Side-chain changes in a minibinder against exodeoxyribonuclease X

The target is exodeoxyribonuclease X from Morganellaceae.

Target sequence: MAIHHITDEMVELSPLIEEVIDAYKGADYLVAHNAEFDKRMMPETNAPFICTLKLARRLWPELESHSNQYLRYALKLDVHVPDGLHAHRALYDCIVTASLFKRIKDDSGWSDTEMLEITNQPSLLSKLRFGKYKGMTFAEVKKENAGYLTWLLGQPDLDPDVEFSINYWLER

Starting binder sequence: NDEEFARRVKEMVDILLRVLEENGLDPYMVDVLELAKEVFFVDMLENGTLSFTPEEYDRMSPEEFFRAYKEAKQ

In silico complex, binder last:
Amino acid sequence: MAIHHITDEMVELSPLIEEVIDAYKGADYLVAHNAEFDKRMMPETNAPFICTLKLARRLWPELESHSNQYLRYALKLDVHVPDGLHAHRALYDCIVTASLFKRIKDDSGWSDTEMLEITNQPSLLSKLRFGKYKGMTFAEVKKENAGYLTWLLGQPDLDPDVEFSINYWLER
Amino acid sequence: NDEEFARRVKEMVDILLRVLEENGLDPYMVDVLELAKEVFFVDMLENGTLSFTPEEYDRMSPEEFFRAYKEAKQ
């Protein structure tokens, strides 16, 4: 299986990744813009994960995108970086993610517990990606035909993110 | 090598933490896999084992990159 094969390969790389973790010297949380991927890649890590992607989707569901690059632009994350550092794309992206996390905390007022809870829930989706109303937001479909959303909840093997999102938007 | 890898990691993380502090940002363990990707990329450049262009590297996810890195070390 492709997923299983990838996980096994990354377990073999765990000692090298652990060197990076050790260099952060006792930080309490792992913060990533795609924490589910990072969690799969670091199965031995005991520190809790915070996923800025899931948090941003929950805080700003109306945005067209929640990619790191889009959010930097849309939120005007103004991070001062030495000119030479722009050539180190990964370092720059880390700084952007940290700035995004601070903005999320400032705008939401969420506690660490709330952010961990949101991270451990399915992702909030804004648009349907299949079916009769593909490309429409859940909010638009609710106004057009709420019965369609409740009908989807009855379907077998529904994507957990879709199920979560239907319930979220119907309550609003 | 393991010693050189650890040295590069410490240098990279030290730079990150200093820049975060200068911007008033908390020193969380931010994007560990992205940082690791960069350190491994530099290792491949210095050892002449790259099988992809810098442009391909920039488009790679950490997962894609580590798969390619492991295959190149086989």
């Amino acid at each position: 299986m492709a997923i299983h094969h990838i996980t096994d390969e990354m377990v073999e790389l765990s000692p090298l990744i652990e060197e990076v973790i050790d260099a952060y010297k006792g930080a309490d949380y792992l913060v990533a813009h795609n924490a589910e991927f990072d969690k799969r890649m670091m199965p031995e890590t005991n520190a809790p994960f915070i996923c800025t992607l899931k948090l941003a989707r929950r805080l700003w569901p109306e945005l067209e995108s929640h990619s790191n690059q889009y959010l930097r632009y849309a939120l005007k994350l103004d991070v001062h970086v030495p000119d030479g550092l722009h050539a180190h794309r990964a370092l720059y992206d880390c700084i952007v993610t940290a700035s995004l996390f601070k903005r999320i905390k400032d705008d939401s007022g969420w506690s660490d517990t709330e952010m961990l809870e949101i991270t451990n829930q399915p992702s909030l989706l804004s648009k349907l990606r299949f079916g009769k109303y593909k490309g429409m937001t859940f909010a638009e479909v609710k106004k057009e035909n709420a019965g369609y959303l409740t009908w989807l909840l009855g379907q077998p093997d529904l994507d957990p993110d879709v199920e979560f999102s239907i319930n979220y938007w119907l309550e609003r | 090598n393991d010693e050189e890898f650890a040295r590069r990691v410490k240098e990279m993380v030290d730079i990150l933490l200093r820049v975060l502090e200068e911007n008033g940002l908390d020193p969380y363990m931010v994007d560990v896999l992205e940082l690791a990707k960069e350190v491994f990329f530099v290792d491949m450049l210095e050892n002449g084992t790259l099988s992809f262009t810098p442009e391909e590297y920039d488009r790679m996810s950490p997962e894609e990159f580590f798969r390619a890195y492991k295959e190149a070390k086989q």

All structures and binding effects described here are computed, not measured.

The first mutant makes the change V39→E in the binder's helix 2, where the valine has no lasting contact with the target. Under V39→E, the interface is predicted to become stronger, and this mutant becomes the baseline. The glutamate finds no steady partner either, so its own contacts do not explain the gain. Elsewhere, binder D2 reaches target L16, and binder K10 reaches target Y24.

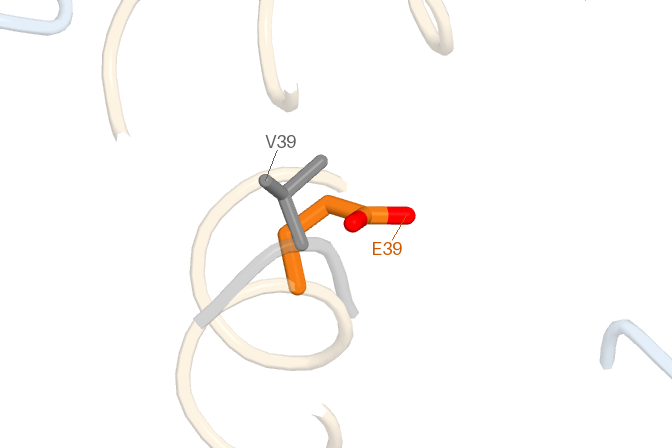
V39→E, with the old side chain gray and the new one orange; target residues, blue in close-ups, are too distant to appear here. Here and below, any dashes link polar atoms that lie close in one sampled model; the text goes by what most predictions agree on, which may be fewer bonds.

F66→Y and R67→A alter neighbours in helix 4 that rest against target L13 and I6, respectively. Under this pair, predicted binding is far worse, and the baseline stays. The binder can no longer be placed reliably on the target. A hydroxyl in a nonpolar contact or the loss of the long arginine could be responsible.

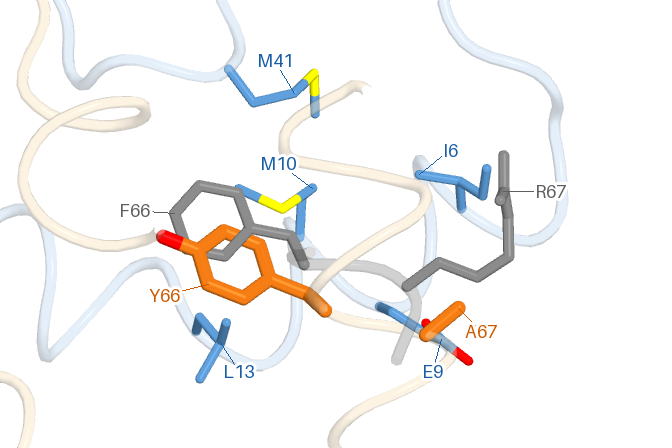
F66→Y and R67→A beside target I6, E9, M10, L13 and M41.

E34→P replaces a helix 2 residue that grazes target A90, and S61→T a loop residue with no stable contact. By computation, the pair appears to compromise binding severely, and it is dropped. No dependable bound arrangement emerges. Proline lacks a backbone NH and restricts the chain, so it may distort helix 2, though it is not tested alone.

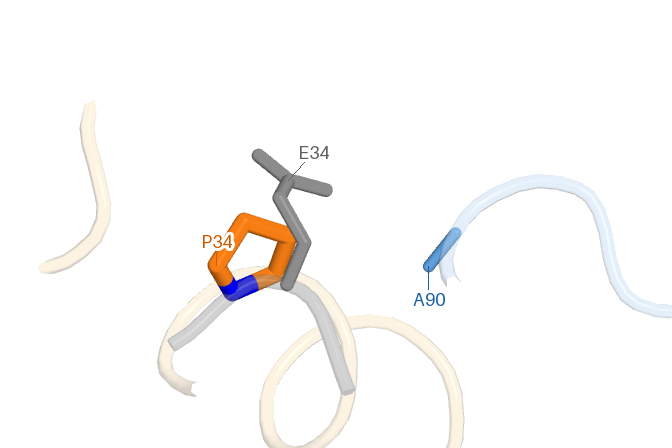
E34→P beside target A90.

P27→G and D31→V flank the binder's strand. Binder P27 has no steady partner, while D31 pairs with the backbone of target V31, lies against target C94 and T97, and hydrogen-bonds to target T97 and the H33 backbone. In this variant, the binder's modelled hold is stronger, and both changes enter the baseline. The binder docks differently. Its G27 forms backbone hydrogen bonds with target D28 and Y29, and its new valine keeps the backbone pairing while meeting target Y24, L30 and M42. Glycine probably extends the strand pairing and valine probably suits the nonpolar surface, but their contributions cannot be separated.

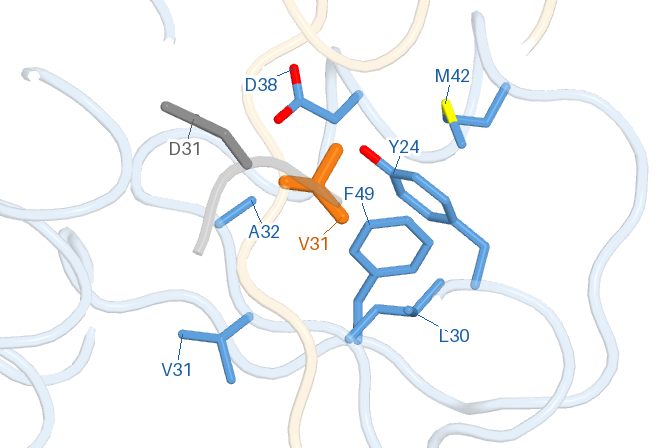
D31→V, with the old binder laid onto the new pose, among target Y24, L30, V31, M42 and F49.

K10→Y alters a helix 1 lysine that touches target L16 and forms a salt bridge with target E19. With it, V32→W alters a loop valine lying against target A90, D93 and C94. Under these changes, the interface is expected to weaken, so neither is kept. The binder shifts, with the tyrosine on target I3 and A23 and the tryptophan on target V20 and Y24, hydrogen-bonding to the latter. The lost salt bridge or the added bulk may outweigh these contacts.

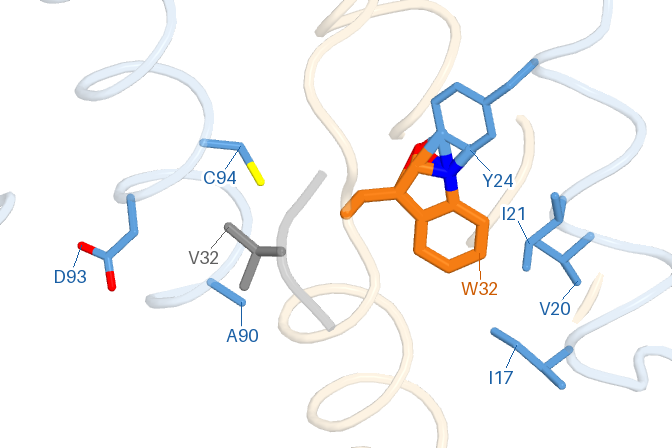
V32→W with target V20, Y24, A90, D93 and C94.

V32→N takes the same valine from target A90, D93 and C94, and G48→W alters a loop position with no regular contact. Under this pair, computed binding is worse, and the baseline stands. The binder shifts, the asparagine only brushes those residues and target M1 and D38, and the tryptophan finds no partner. Both replacements at position 32 fit a preference for a compact nonpolar residue, though neither comes alone.

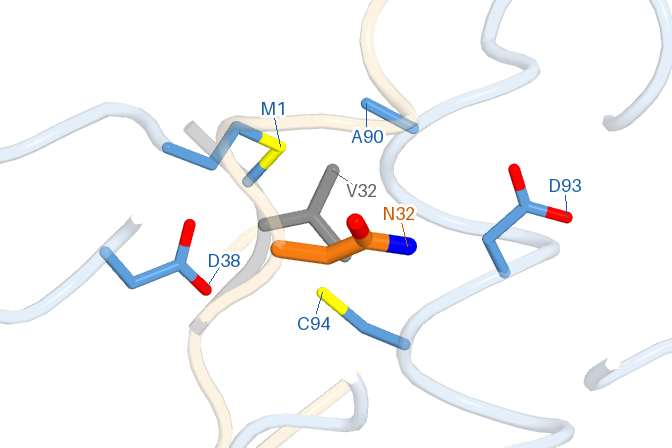
V32→N with target M1, D38, A90, D93 and C94.

The next mutant combines F5→V, M12→Q and L17→K in helix 1 with L35→I in helix 2. Binder F5 and L17 lack steady contacts, M12 lies on target H88 and L91, and L35 skims target A90 and C94. Per the prediction, the set appears to boost binding greatly, and all four join the baseline. In a shifted pose, binder V5 meets target L16, K17 meets target A23, Q12 keeps the methionine's partners, and I35 settles against target A90, L91 and C94. Both helices may seat more closely, but no single change can take the credit.

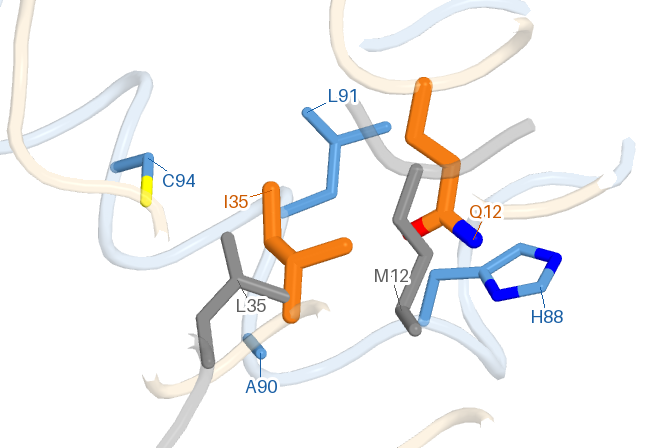
L35→I and M12→Q with target H88, A90, L91 and C94.

L33→K replaces a helix 2 leucine that sits against target I6 and M42. In the L33→K variant, the binder's predicted hold is weaker, so leucine stays. The lysine hydrogen-bonds to the backbone of target M41 but gives up the leucine's packing. That bond probably does not repay the cost of bringing a charge onto a nonpolar patch.

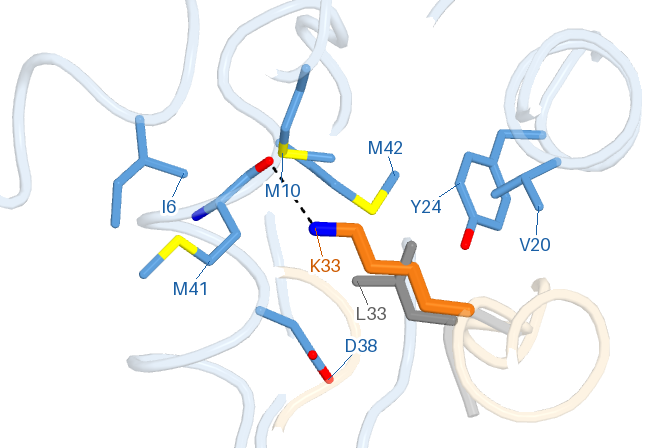
L33→K with target I6, D38, M41 and M42.

E3→D shortens a helix 1 residue that grazes target P15, and Y28→R replaces the strand's tyrosine. That tyrosine lies among target Y29, V31, I50 and F101 and hydrogen-bonds to target K105 and D112. Under these changes, the modelled interface becomes much weaker, and both are discarded. The aspartate has no stable contact, and the arginine only brushes target Y29 and V31. Losing a ring that offers both packing and a bonding hydroxyl is the likelier cause, although it is not isolated.

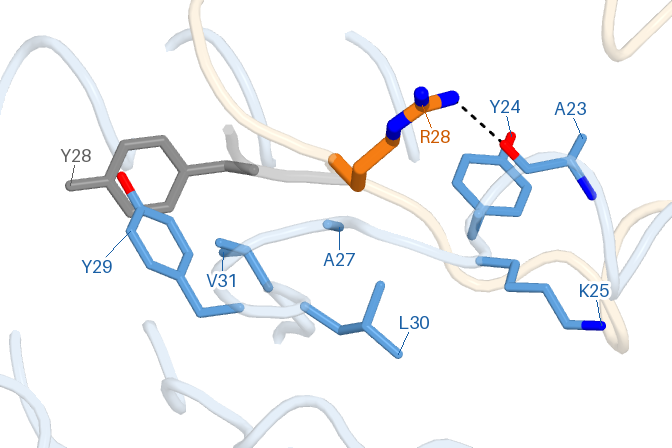
Y28→R with target Y24, A27, Y29, L30 and V31.

A6→R lengthens a helix 1 residue that touches target P15. Under A6→R, predicted binding is essentially unaffected, and the baseline keeps alanine. The arginine forms salt bridges with target E18 and E19, while binder V9 and A36 lose contact with target L16. Exposed salt bridges often add little because water competes for the charges, and rearranged packing may cancel any gain.

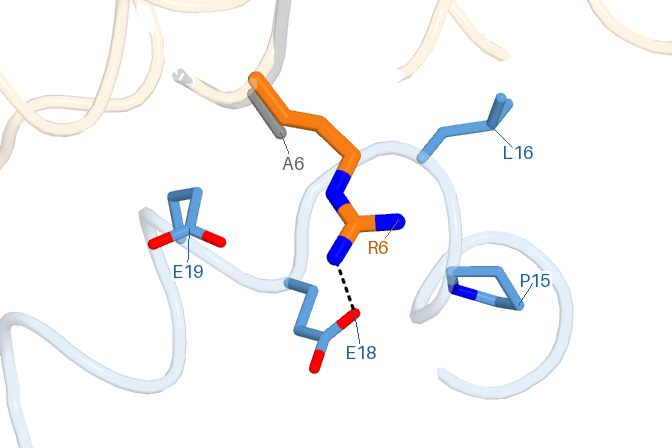
A6→R with target P15, L16, E18 and E19.

V13→I enlarges a helix 1 residue resting on target A23. By computation, it appears to be about neutral and is not carried forward. Isoleucine touches the same alanine, suggesting that the extra carbon finds nothing more to fill.

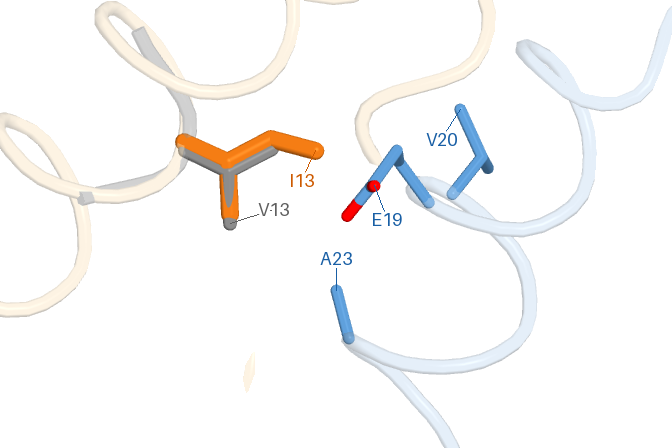
V13→I with target E19, V20 and A23.

F66→L removes the helix 4 ring, which in this baseline spans target I6, E9, M10, L13 and L16. In the F66→L variant, the binder's computed hold is weaker, and phenylalanine stays. Leucine reaches only target I17, and binder F40 loses target L13. The broad ring seems to cover this patch as a smaller side chain cannot, and the earlier tyrosine mutant hints that a ring alone may not suffice.

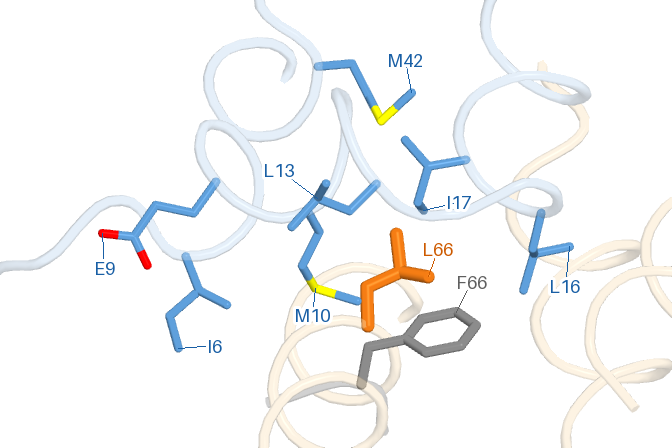
F66→L with target I6, E9, M10, L13, L16 and I17.

M29→T alters a strand residue that lies on target A23 and Y24 and pairs with the backbone of target Y29 and V31. Under M29→T, the interface is predicted to weaken, so methionine remains. Threonine preserves the pairing and the Y24 contact but trades target A23 for A27, and some helix contacts lapse. Methionine's longer, flexible side chain probably helps seat the binder.

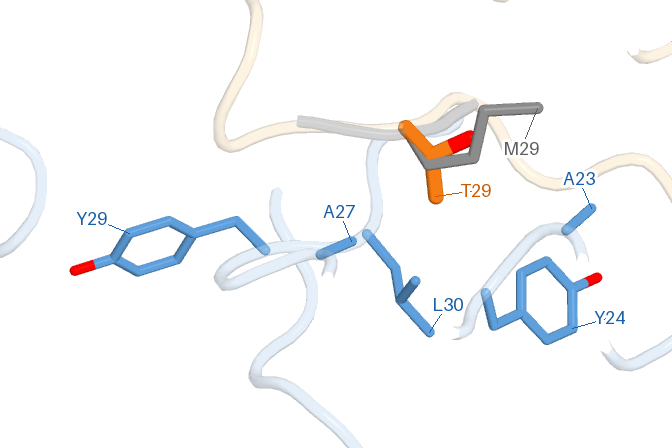
M29→T with target A23, Y24, A27, Y29 and L30.

L20→T, V31→E, E38→S and F66→V come together. Binder L20, in helix 1, touches target A98, and the loop valine now touches target A32, D38 and F49. Binder E38, in helix 2, lies on target A90 and bonds to its backbone, while F66 covers the patch around target M10. Under this set, modelled binding is worse, and none is kept. Threonine and serine only skim the old partners, and V66 meets target E9, L13 and M41. Binder E31 gains hydrogen bonds to target T97 and the H33 backbone but sits near the negative target D38. Charge repulsion and thinner packing are both plausible costs.

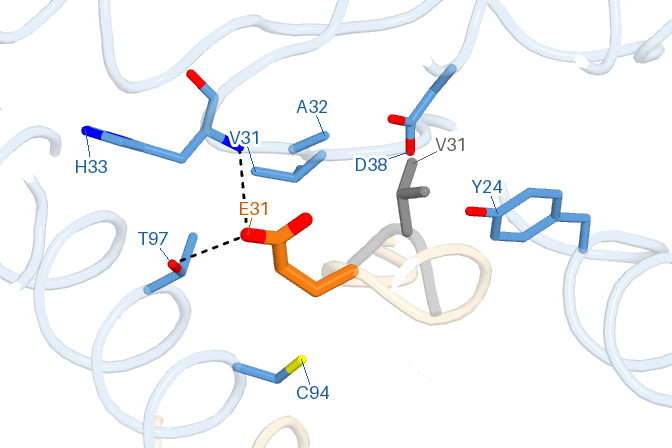
V31→E with target A32, H33, D38, C94 and T97.

D2→H changes a residue at the start of helix 1 that touches target P15. Per the prediction, it appears roughly neutral, and the baseline is retained. Histidine moves to target L13 while binder E3 takes over target P15, which looks like an even exchange.

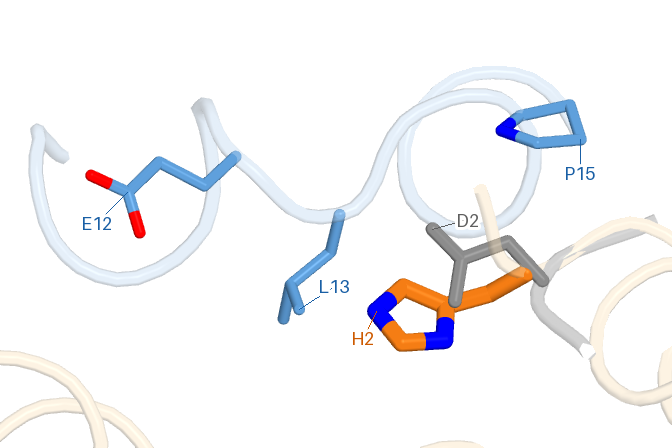
D2→H with target E12, L13 and P15.

Another mutant carries A6→E, A36→M, F66→L and R67→Q. Binder A6 touches target P15, A36 in helix 2 touches target L16, F66 covers the patch around target M10, and R67 forms a salt bridge with target E9. In this variant, the binder's expected hold is weaker, and the set is dropped. Methionine reaches target L16, I17 and V20, but the glutamate sits near the like charge of target E19, leucine only grazes target I17 and M41, and glutamine has no steady partner. F66→L is unfavorable alone and probably contributes, while the other effects are unresolved.

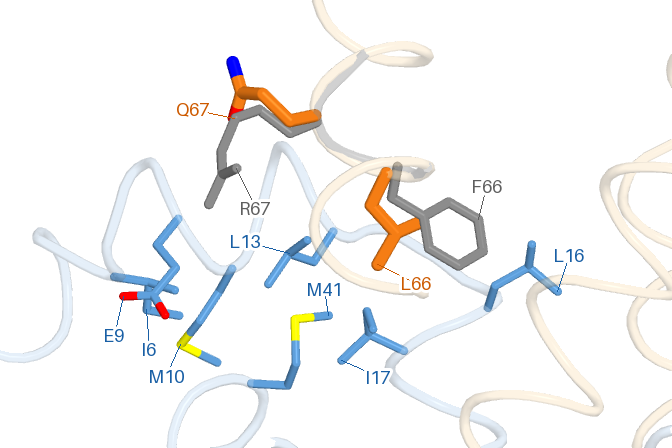
F66→L and R67→Q with target I6, E9, M10, L13, I17 and M41.

E38→V replaces the helix 2 glutamate that lies on target A90 and hydrogen-bonds to its backbone. Under E38→V, predicted binding is worse, and glutamate stays. Valine scarcely reaches target A90 and its side chain cannot form the bond. As with serine here, the replacement is probably too short.

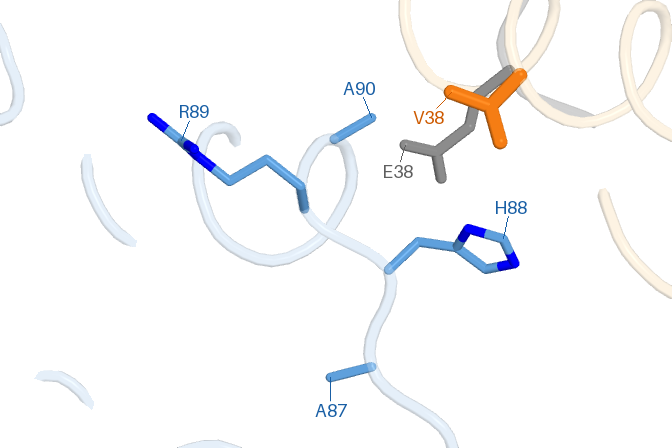
E38→V with target A87, H88, R89 and A90.

The best design overall carries F5→V, M12→Q, L17→K, P27→G, D31→V, L35→I and V39→E. It is predicted to bind far better than the starting binder, and its interface is modelled with confidence.

Final binder sequence: NDEEVARRVKEQVDILKRVLEENGLDGYMVVVLEIAKEEFFVDMLENGTLSFTPEEYDRMSPEEFFRAYKEAKQ

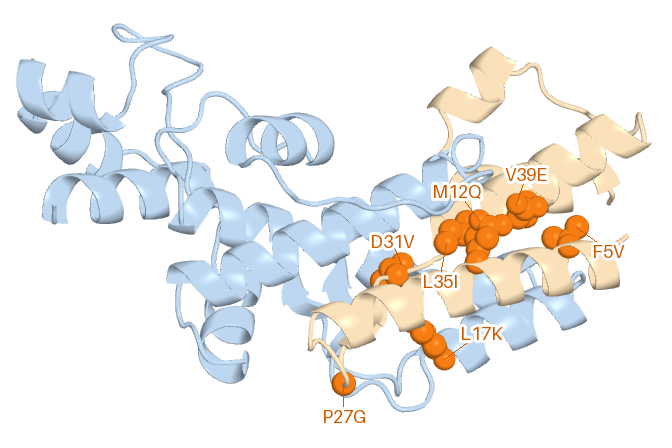
The whole final complex, with the target pale blue, the binder pale orange and the side chains that differ from the start as orange spheres.

The predictions favor a binder whose G27, M29 and V31 pair backbone to backbone with target D28, Y29 and V31. Along that stretch, they favor tyrosine at 28 reaching target F101, K105 and D112, a long nonpolar side chain at 29, and compact nonpolar ones at 31 and 32. On the helices, they favor leucine at 33 against target I6 and M42, isoleucine at 35 against target A90, L91 and C94, glutamate at 38 reaching the target A90 backbone, and phenylalanine at 66 over the patch around target M10. Binder E39 ends up hydrogen-bonded to target H88, and binder R67 pairs with target E9. Single changes support the choices at 29, 33, 38, 39 and 66, while the rest are inferred from combined mutants.

Helix 1 adds broad packing from target L16 to A98 and tolerates the single changes at 2, 6 and 13 without predicted gain. The predictions disfavor lysine at 33 and smaller side chains at 29, 38 and 66. Less certainly, they disfavor arginine at 28, an acid at 31, bulky or polar residues at 32, proline at 34, and tyrosine at 66 combined with alanine at 67.